# Fitting a nanobody to a gamma-glutamylcyclotransferase family protein

The surface this nanobody covers is a patch of β-strands and neighbouring loops on a gamma-glutamylcyclotransferase family protein from Planctomycetaceae. The strands present hydrophobic side chains, with glutamates and the target's N-terminal segment close by.

Target sequence: MMSPEPRTLIFVYGTLKRGFCRSHHLADQIFLETAHTIPGYTMYDCGDYPGLVIDPGNGVSIQGELWSVDGAGIARLDEVEGVSENWFSRQKIELQHPAVSETVHAYYFAGDVTRLPVYGDNWIKET

Starting nanobody sequence: QVQLQESGGGLVQAGGSLRLSCTTSGRTSDLKYMSWFRQAPGEEREFVGAINLSSGRTDYADSVKGRFTISRDNAKNTFYLQMNSLKTEDTAVYYCAAIVEDDDDPPALYAYWGQGTQVTVSS

In silico complex, binder last:
Amino acid sequence: MMSPEPRTLIFVYGTLKRGFCRSHHLADQIFLETAHTIPGYTMYDCGDYPGLVIDPGNGVSIQGELWSVDGAGIARLDEVEGVSENWFSRQKIELQHPAVSETVHAYYFAGDVTRLPVYGDNWIKET
Amino acid sequence: QVQLQESGGGLVQAGGSLRLSCTTSGRTSDLKYMSWFRQAPGEEREFVGAINLSSGRTDYADSVKGRFTISRDNAKNTFYLQMNSLKTEDTAVYYCAAIVEDDDDPPALYAYWGQGTQVTVSS
């Protein structure tokens, strides 16, 4: 007997992905499918986790996963990503696949990337 | 609103097959995804597989890939989980879940869950 709860579509590209070290924060949420963005994003290597920024001139398509996340899940992810501390910012992202009409959100790195290496399009680094 | 009812569970020998059904009723034209999950006693709920209803693409957990298949019958408003080569570790309660878009502008998304059906695989 479950009441309907509003859900947010979240694109994850880093340590929240299935099989990665923070995936347990999504354990009670709904994985939908693998996904990738349109070109226009750059993923930086922040050491233990990636950081995504919008980069229209030089960006690429980023590989990841599409999830349906409830209100409690969003509150937990915002805390984990340090949104109130401005470590990451949850904002819209545009997907190439799947092509969805609904708004999709992702966590963007809010820090300085000038001294960070570009990682690539698919986070596979463990630990 | 959407209502989901799983059926087709039961006892089956290891190596056997079983087909689960998820029958949908209510406002079924707004379904975006249909997913299957399972939960064994004392375990967290585990993703089994999903179908994107716009594209027809399916995705599966590694533990069931190649053995389980999702399909749909639009005429019956029913989704199926065909489970082949069953193992004792597949023993669980299986749930279907639907991701549904409402009529609002802009539309909101909701998830609906069924009550589950027991699958028991004996050796």

All structures and outcomes here are computed predictions, not experimental measurements. Numbering runs sequentially along each chain rather than following an antibody scheme. Every mutation is in the binder, which meets the target through its framework and its three complementarity-determining regions (CDRs).

## The N-terminal segment and the target's glutamates

The first mutant is Y112R, which replaces a CDR3 tyrosine lying against target P4. Introduce this mutation and what you get is a large decline in predicted binding. The model cannot place the mutant reliably, so its contacts are unknown. Aromatic rings sit well against proline, and a flexible, charged arginine may be a poor substitute.

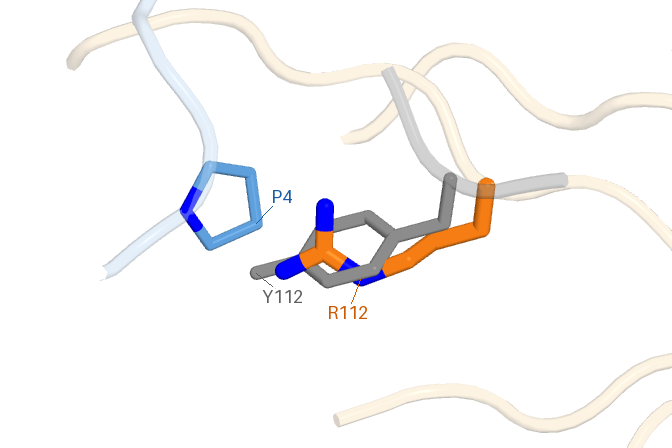
Y112R beside target P4, with the old side chain in gray, the new one in orange and the target in blue. Each close-up shows one of several predicted models, with close polar atoms joined by dashes; a bond that most other predictions lack is treated as absent in the text.

Y33W+S35Y changes CDR1, where Y33 touches target L32 and E33 and hydrogen-bonds to the latter, while S35 only grazes target I30 and F31. The predicted affinity, set against the starting design, comes out behind. No dependable binding mode emerges. Two enlarged neighbours may crowd each other, but neither can be blamed individually.

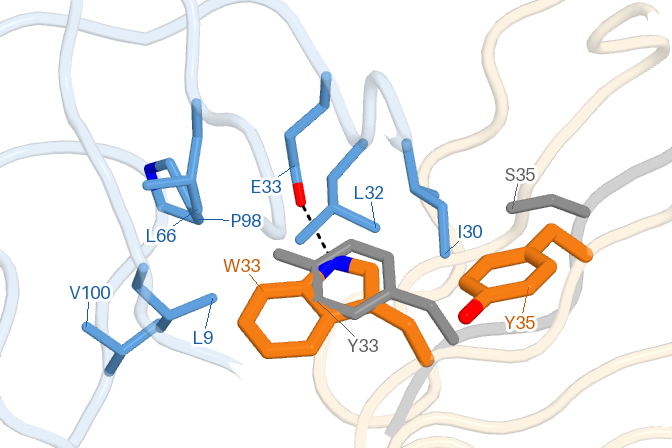
Y33W+S35Y among target residues including I30, L32 and E33.

Y33I+N52I replaces the same tyrosine along with N52 in CDR2, which also hydrogen-bonds to target E33. This mutant is expected to lose a great deal of affinity. Its position on the target is uncertain, but isoleucine side chains cannot form hydrogen bonds, so leaving the glutamate without these partners is a plausible cost.

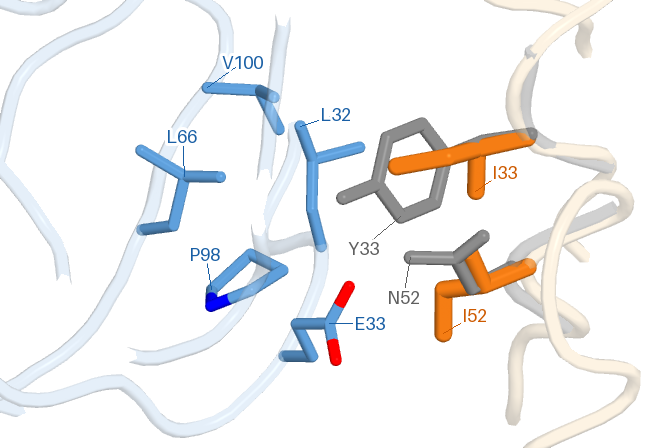
Y33I+N52I laid onto the earlier design's pose, near target L32, E33 and L66.

K32R exchanges a CDR1 lysine that forms a salt bridge with target E102. The modelled complex binds about as tightly as that of the starting design, and the mutation is not kept. Arginine makes the same salt bridge, which suggests that either positive side chain can serve.

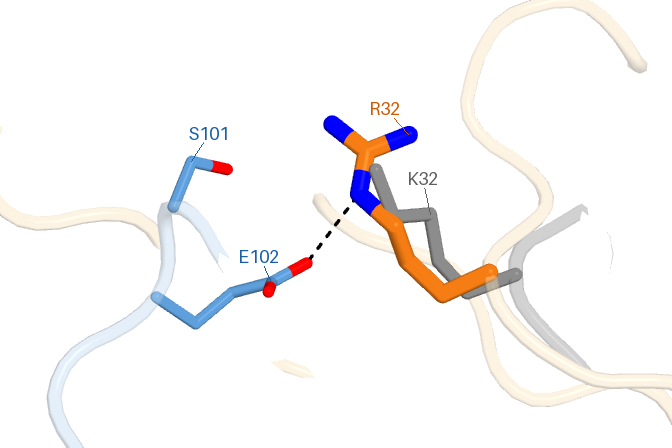
K32R beside target S101 and E102.

Y110I replaces a CDR3 tyrosine that lies along target P4, E5 and P6. Introduce it and there is no real shift in predicted binding, so the tyrosine stays. Isoleucine touches the same residues, and apparently this contact does not strictly require a ring.

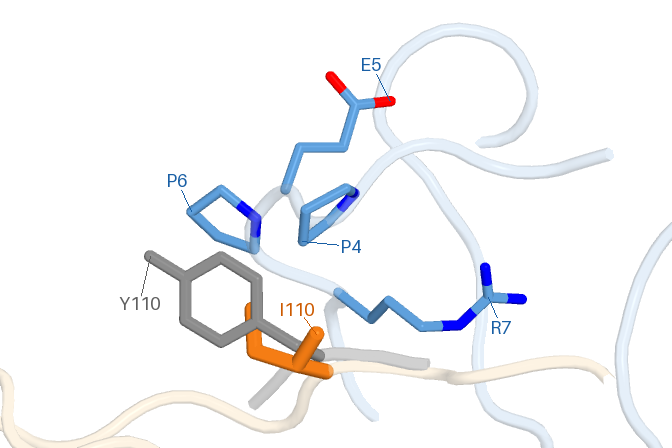
Y110I alongside target P4, E5, P6 and R7.

A111Q lengthens the next binder residue, an alanine resting against target R7. Its computed affinity comes out far behind that of the starting design. The model finds no convincing placement. One possibility is that the polar amide enters a spot where nothing compensates for its lost hydrogen bonds to water.

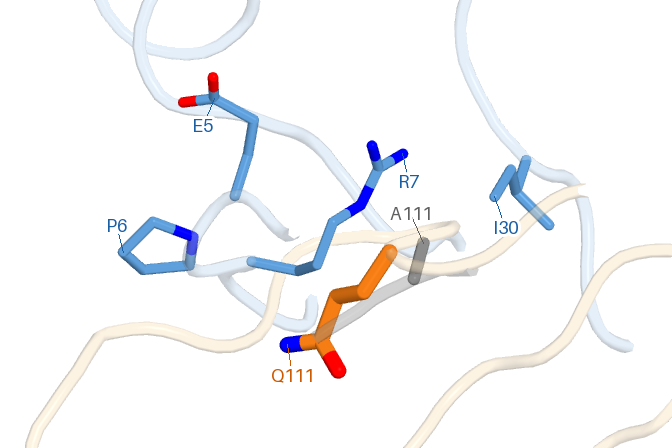
A111Q laid onto the earlier design's pose, near target E5, P6, R7 and I30.

K32R+Y110I combines two earlier mutations, altering both the salt bridge to target E102 and the contact with target P4, E5 and P6. The mutant is predicted to lose affinity. Its geometry is unresolved, so contacts cannot explain why. Mutations that look neutral separately need not be neutral together.

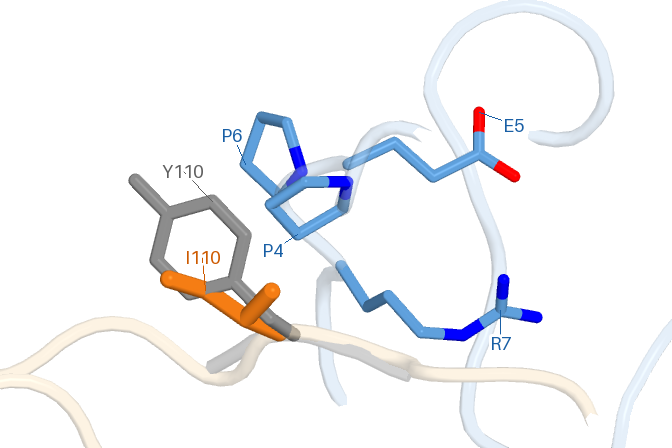
Y110I in the double mutant, with target P4, E5, P6 and R7.

## The strand surface

I99R+Y110Q changes two CDR3 residues: I99, which touches target I30, and Y110, along target P4, E5 and P6. The complex is predicted to bind far less tightly than the starting one. No trustworthy structure results. Burying a charge against hydrophobic strands could be costly, though the glutamine may contribute too.

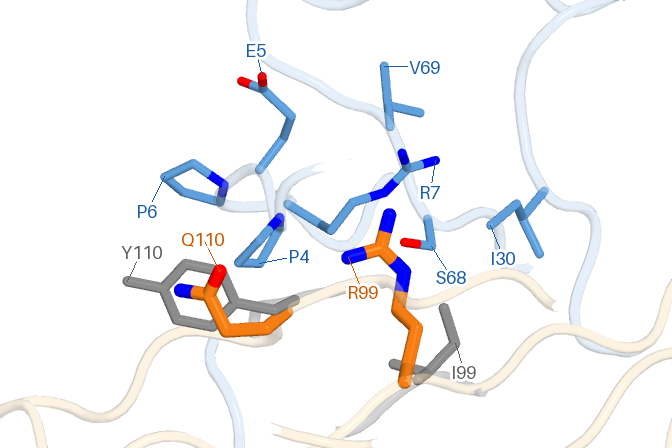
I99R+Y110Q laid onto the earlier design's pose, near target P4, P6, I30 and S68.

I99Y+A111S alters the side chains that meet target I30 and R7, respectively. Introduce the pair and predicted binding falls steeply. The model does not settle on an arrangement. The tyrosine's bulk, the serine's polarity or both could be responsible.

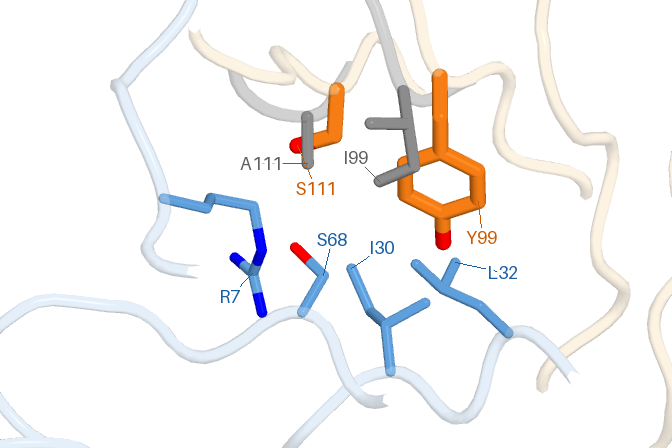
I99Y+A111S with target R7, I30, L32 and S68.

N52T changes only the asparagine that hydrogen-bonds to target E33. Its predicted affinity comes out behind that of the starting design, which remains the best design so far. The new contacts cannot be read with confidence, but threonine is shorter and branched, and its hydroxyl may not reach the glutamate.

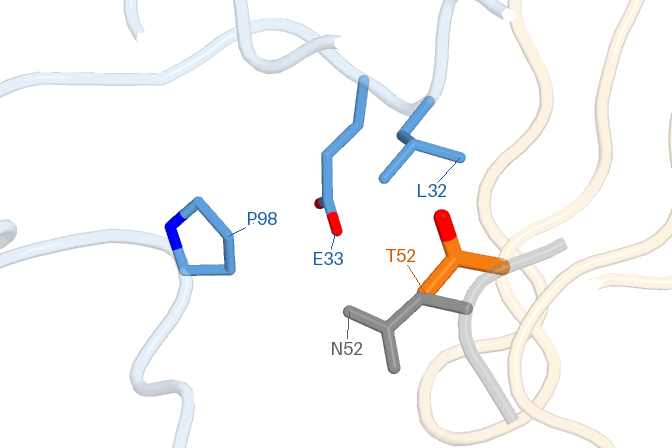
N52T near target L32, E33 and P98.

## CDR3 and the target's loops

P107D replaces a CDR3 proline that has no consistent contact with the target. The mutant is predicted to gain a great deal of affinity and becomes the best design so far. D107 rests against target T103 and hydrogen-bonds to both its backbone and its side chain. These bonds probably anchor the loop, although removing proline's conformational restraint may also help. Subsequent mutants carry D107.

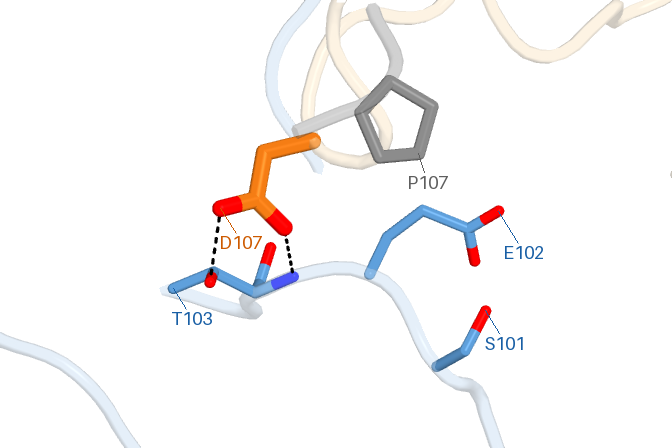
P107D with the old binder laid onto the new pose, beside target S101, E102 and T103.

Y33R+Y110T removes two tyrosines, the first against target L32 and E33, the second along target P4, E5 and P6. The modelled complex binds far less tightly than that of the best design so far. Its structure is uncertain. Arginine might pair with target E33 yet cover the nearby hydrophobic surface poorly, though its effect cannot be separated from the threonine's.

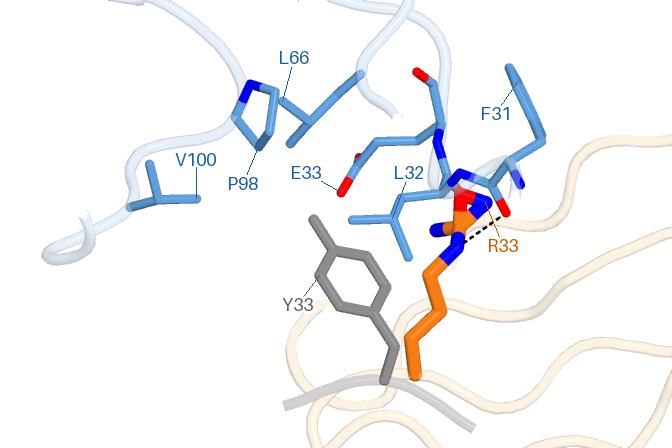
Y33R among target residues including L32, E33, L66 and V100.

In P106R+L109R, the binder's proline only brushes target E102, whereas its leucine contacts target L9 and E102 and makes a backbone-to-backbone hydrogen bond with target R7. Introduce both arginines and the result is a large predicted loss of binding. The mutant cannot be positioned reliably. Any attraction to the glutamate may be outweighed by lost hydrophobic contact or an altered loop shape.

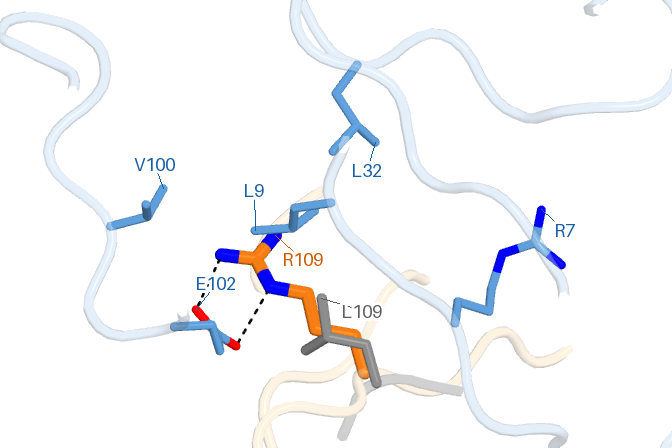
L109R near target residues including R7, L9 and E102.

## The strands and their margins

I99L rearranges the branching of the side chain that touches target I30. Its predicted affinity, set against the best design so far, comes out about even, and I99 is retained. Leucine meets target L32 and S68 instead, apparently trading one contact for others of similar worth.

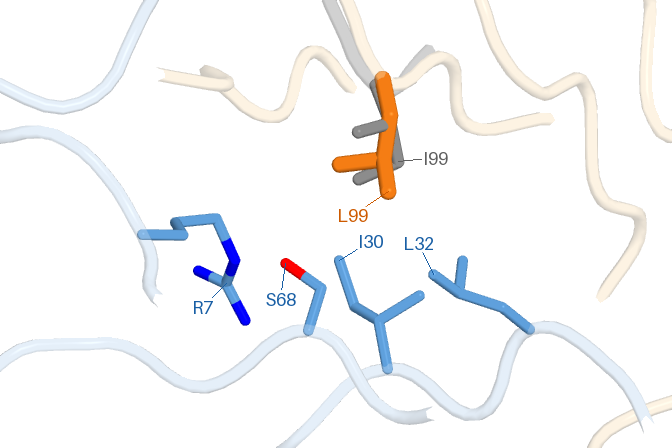
I99L with target R7, I30, L32 and S68.

Y33W+A111L enlarges both the tyrosine, which touches target L32 and hydrogen-bonds to target E33, and the alanine beside target R7. The mutant is expected to gain affinity, and both mutations join P107D in the best design so far.

W33 keeps the hydrogen bond and spreads across target L9, L32, L66 and V100. L111 touches target R7 and I30, and its backbone hydrogen-bonds to target S3, while binder I99 loses its contact with target I30. Broader hydrophobic burial is a likely explanation, but neither mutation can take sole credit. Tryptophan fares differently in Y33W+S35Y, which has another partner mutation and lacks D107, so context seems to matter. Likewise, the fit of leucine hints that the trouble with A111Q is polarity more than size, although the backgrounds differ.

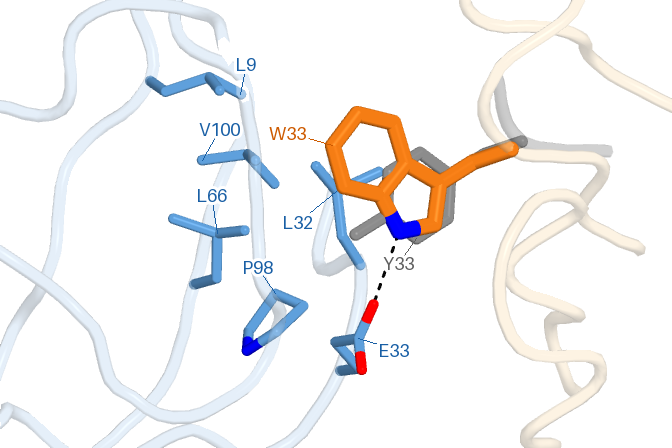
Y33W with target L9, L32, E33, L66, P98 and V100.

D59Y replaces a CDR2 aspartate that now lies against target E33, bringing like charges together. The complex is predicted to bind less tightly than that of the best design so far, so D59 stays. Y59 touches target F31, E33 and T34, and binder N52 gains a packing contact with target E33. However, binder R57 loses its salt bridge to target E33 and its hydrogen bonds to target T34. The aspartate may hold that arginine in place, a role that seems to outweigh the apparent repulsion.

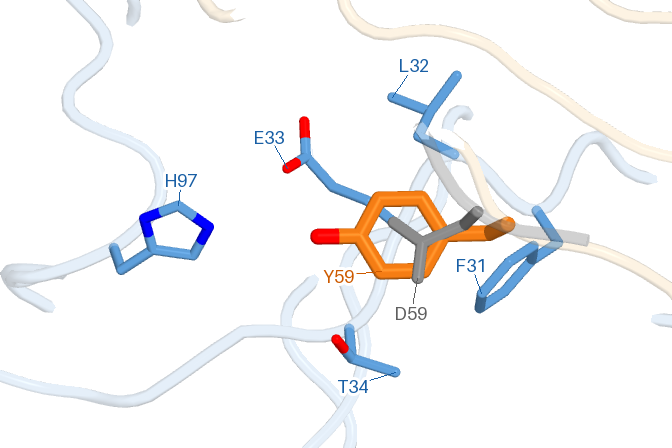
D59Y near target residues including F31, E33 and T34.

## The whole interface

The best design overall is Y33W+P107D+A111L. It is predicted to bind far better than the starting nanobody, and its interface is modelled with confidence.

Final sequence: QVQLQESGGGLVQAGGSLRLSCTTSGRTSDLKWMSWFRQAPGEEREFVGAINLSSGRTDYADSVKGRFTISRDNAKNTFYLQMNSLKTEDTAVYYCAAIVEDDDDPDALYLYWGQGTQVTVSS

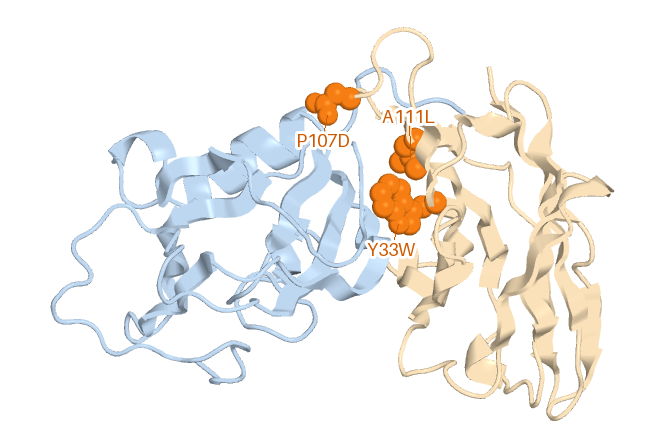
The final complex, with the target in pale blue, the binder in pale orange and the side chains of Y33W+P107D+A111L as orange spheres.

The predictions favor a binder that covers the target's strands with hydrophobic side chains. Tryptophan at position 33 and leucine at 111 are favored as a pair, alongside binder L109 against target L9. The framework completes this cover, with F37 and W113 on target I30 and F47 on target F31, although no mutant tests those contacts.

Around this patch, the predictions favor well-placed polar groups. The clearest single gain comes from aspartate at binder position 107, facing target T103. A positive residue at binder position 32 pairs with target E102, while binder W33, N52 and R57 engage target E33, with D59 possibly supporting the arginine. Along the target's N-terminal segment, tyrosine is preferred to arginine at binder position 112, and position 110 accepts tyrosine or, as a lone change, isoleucine.

The predictions argue against putting charged or strongly polar side chains at the hydrophobic contacts, most directly at binder positions 111 and 112 and, from paired mutations only, at 33, 99 and 109. They also discourage disturbing the partners of target E33, even to relieve an apparent charge clash, and assuming that individually neutral mutations can be combined without cost.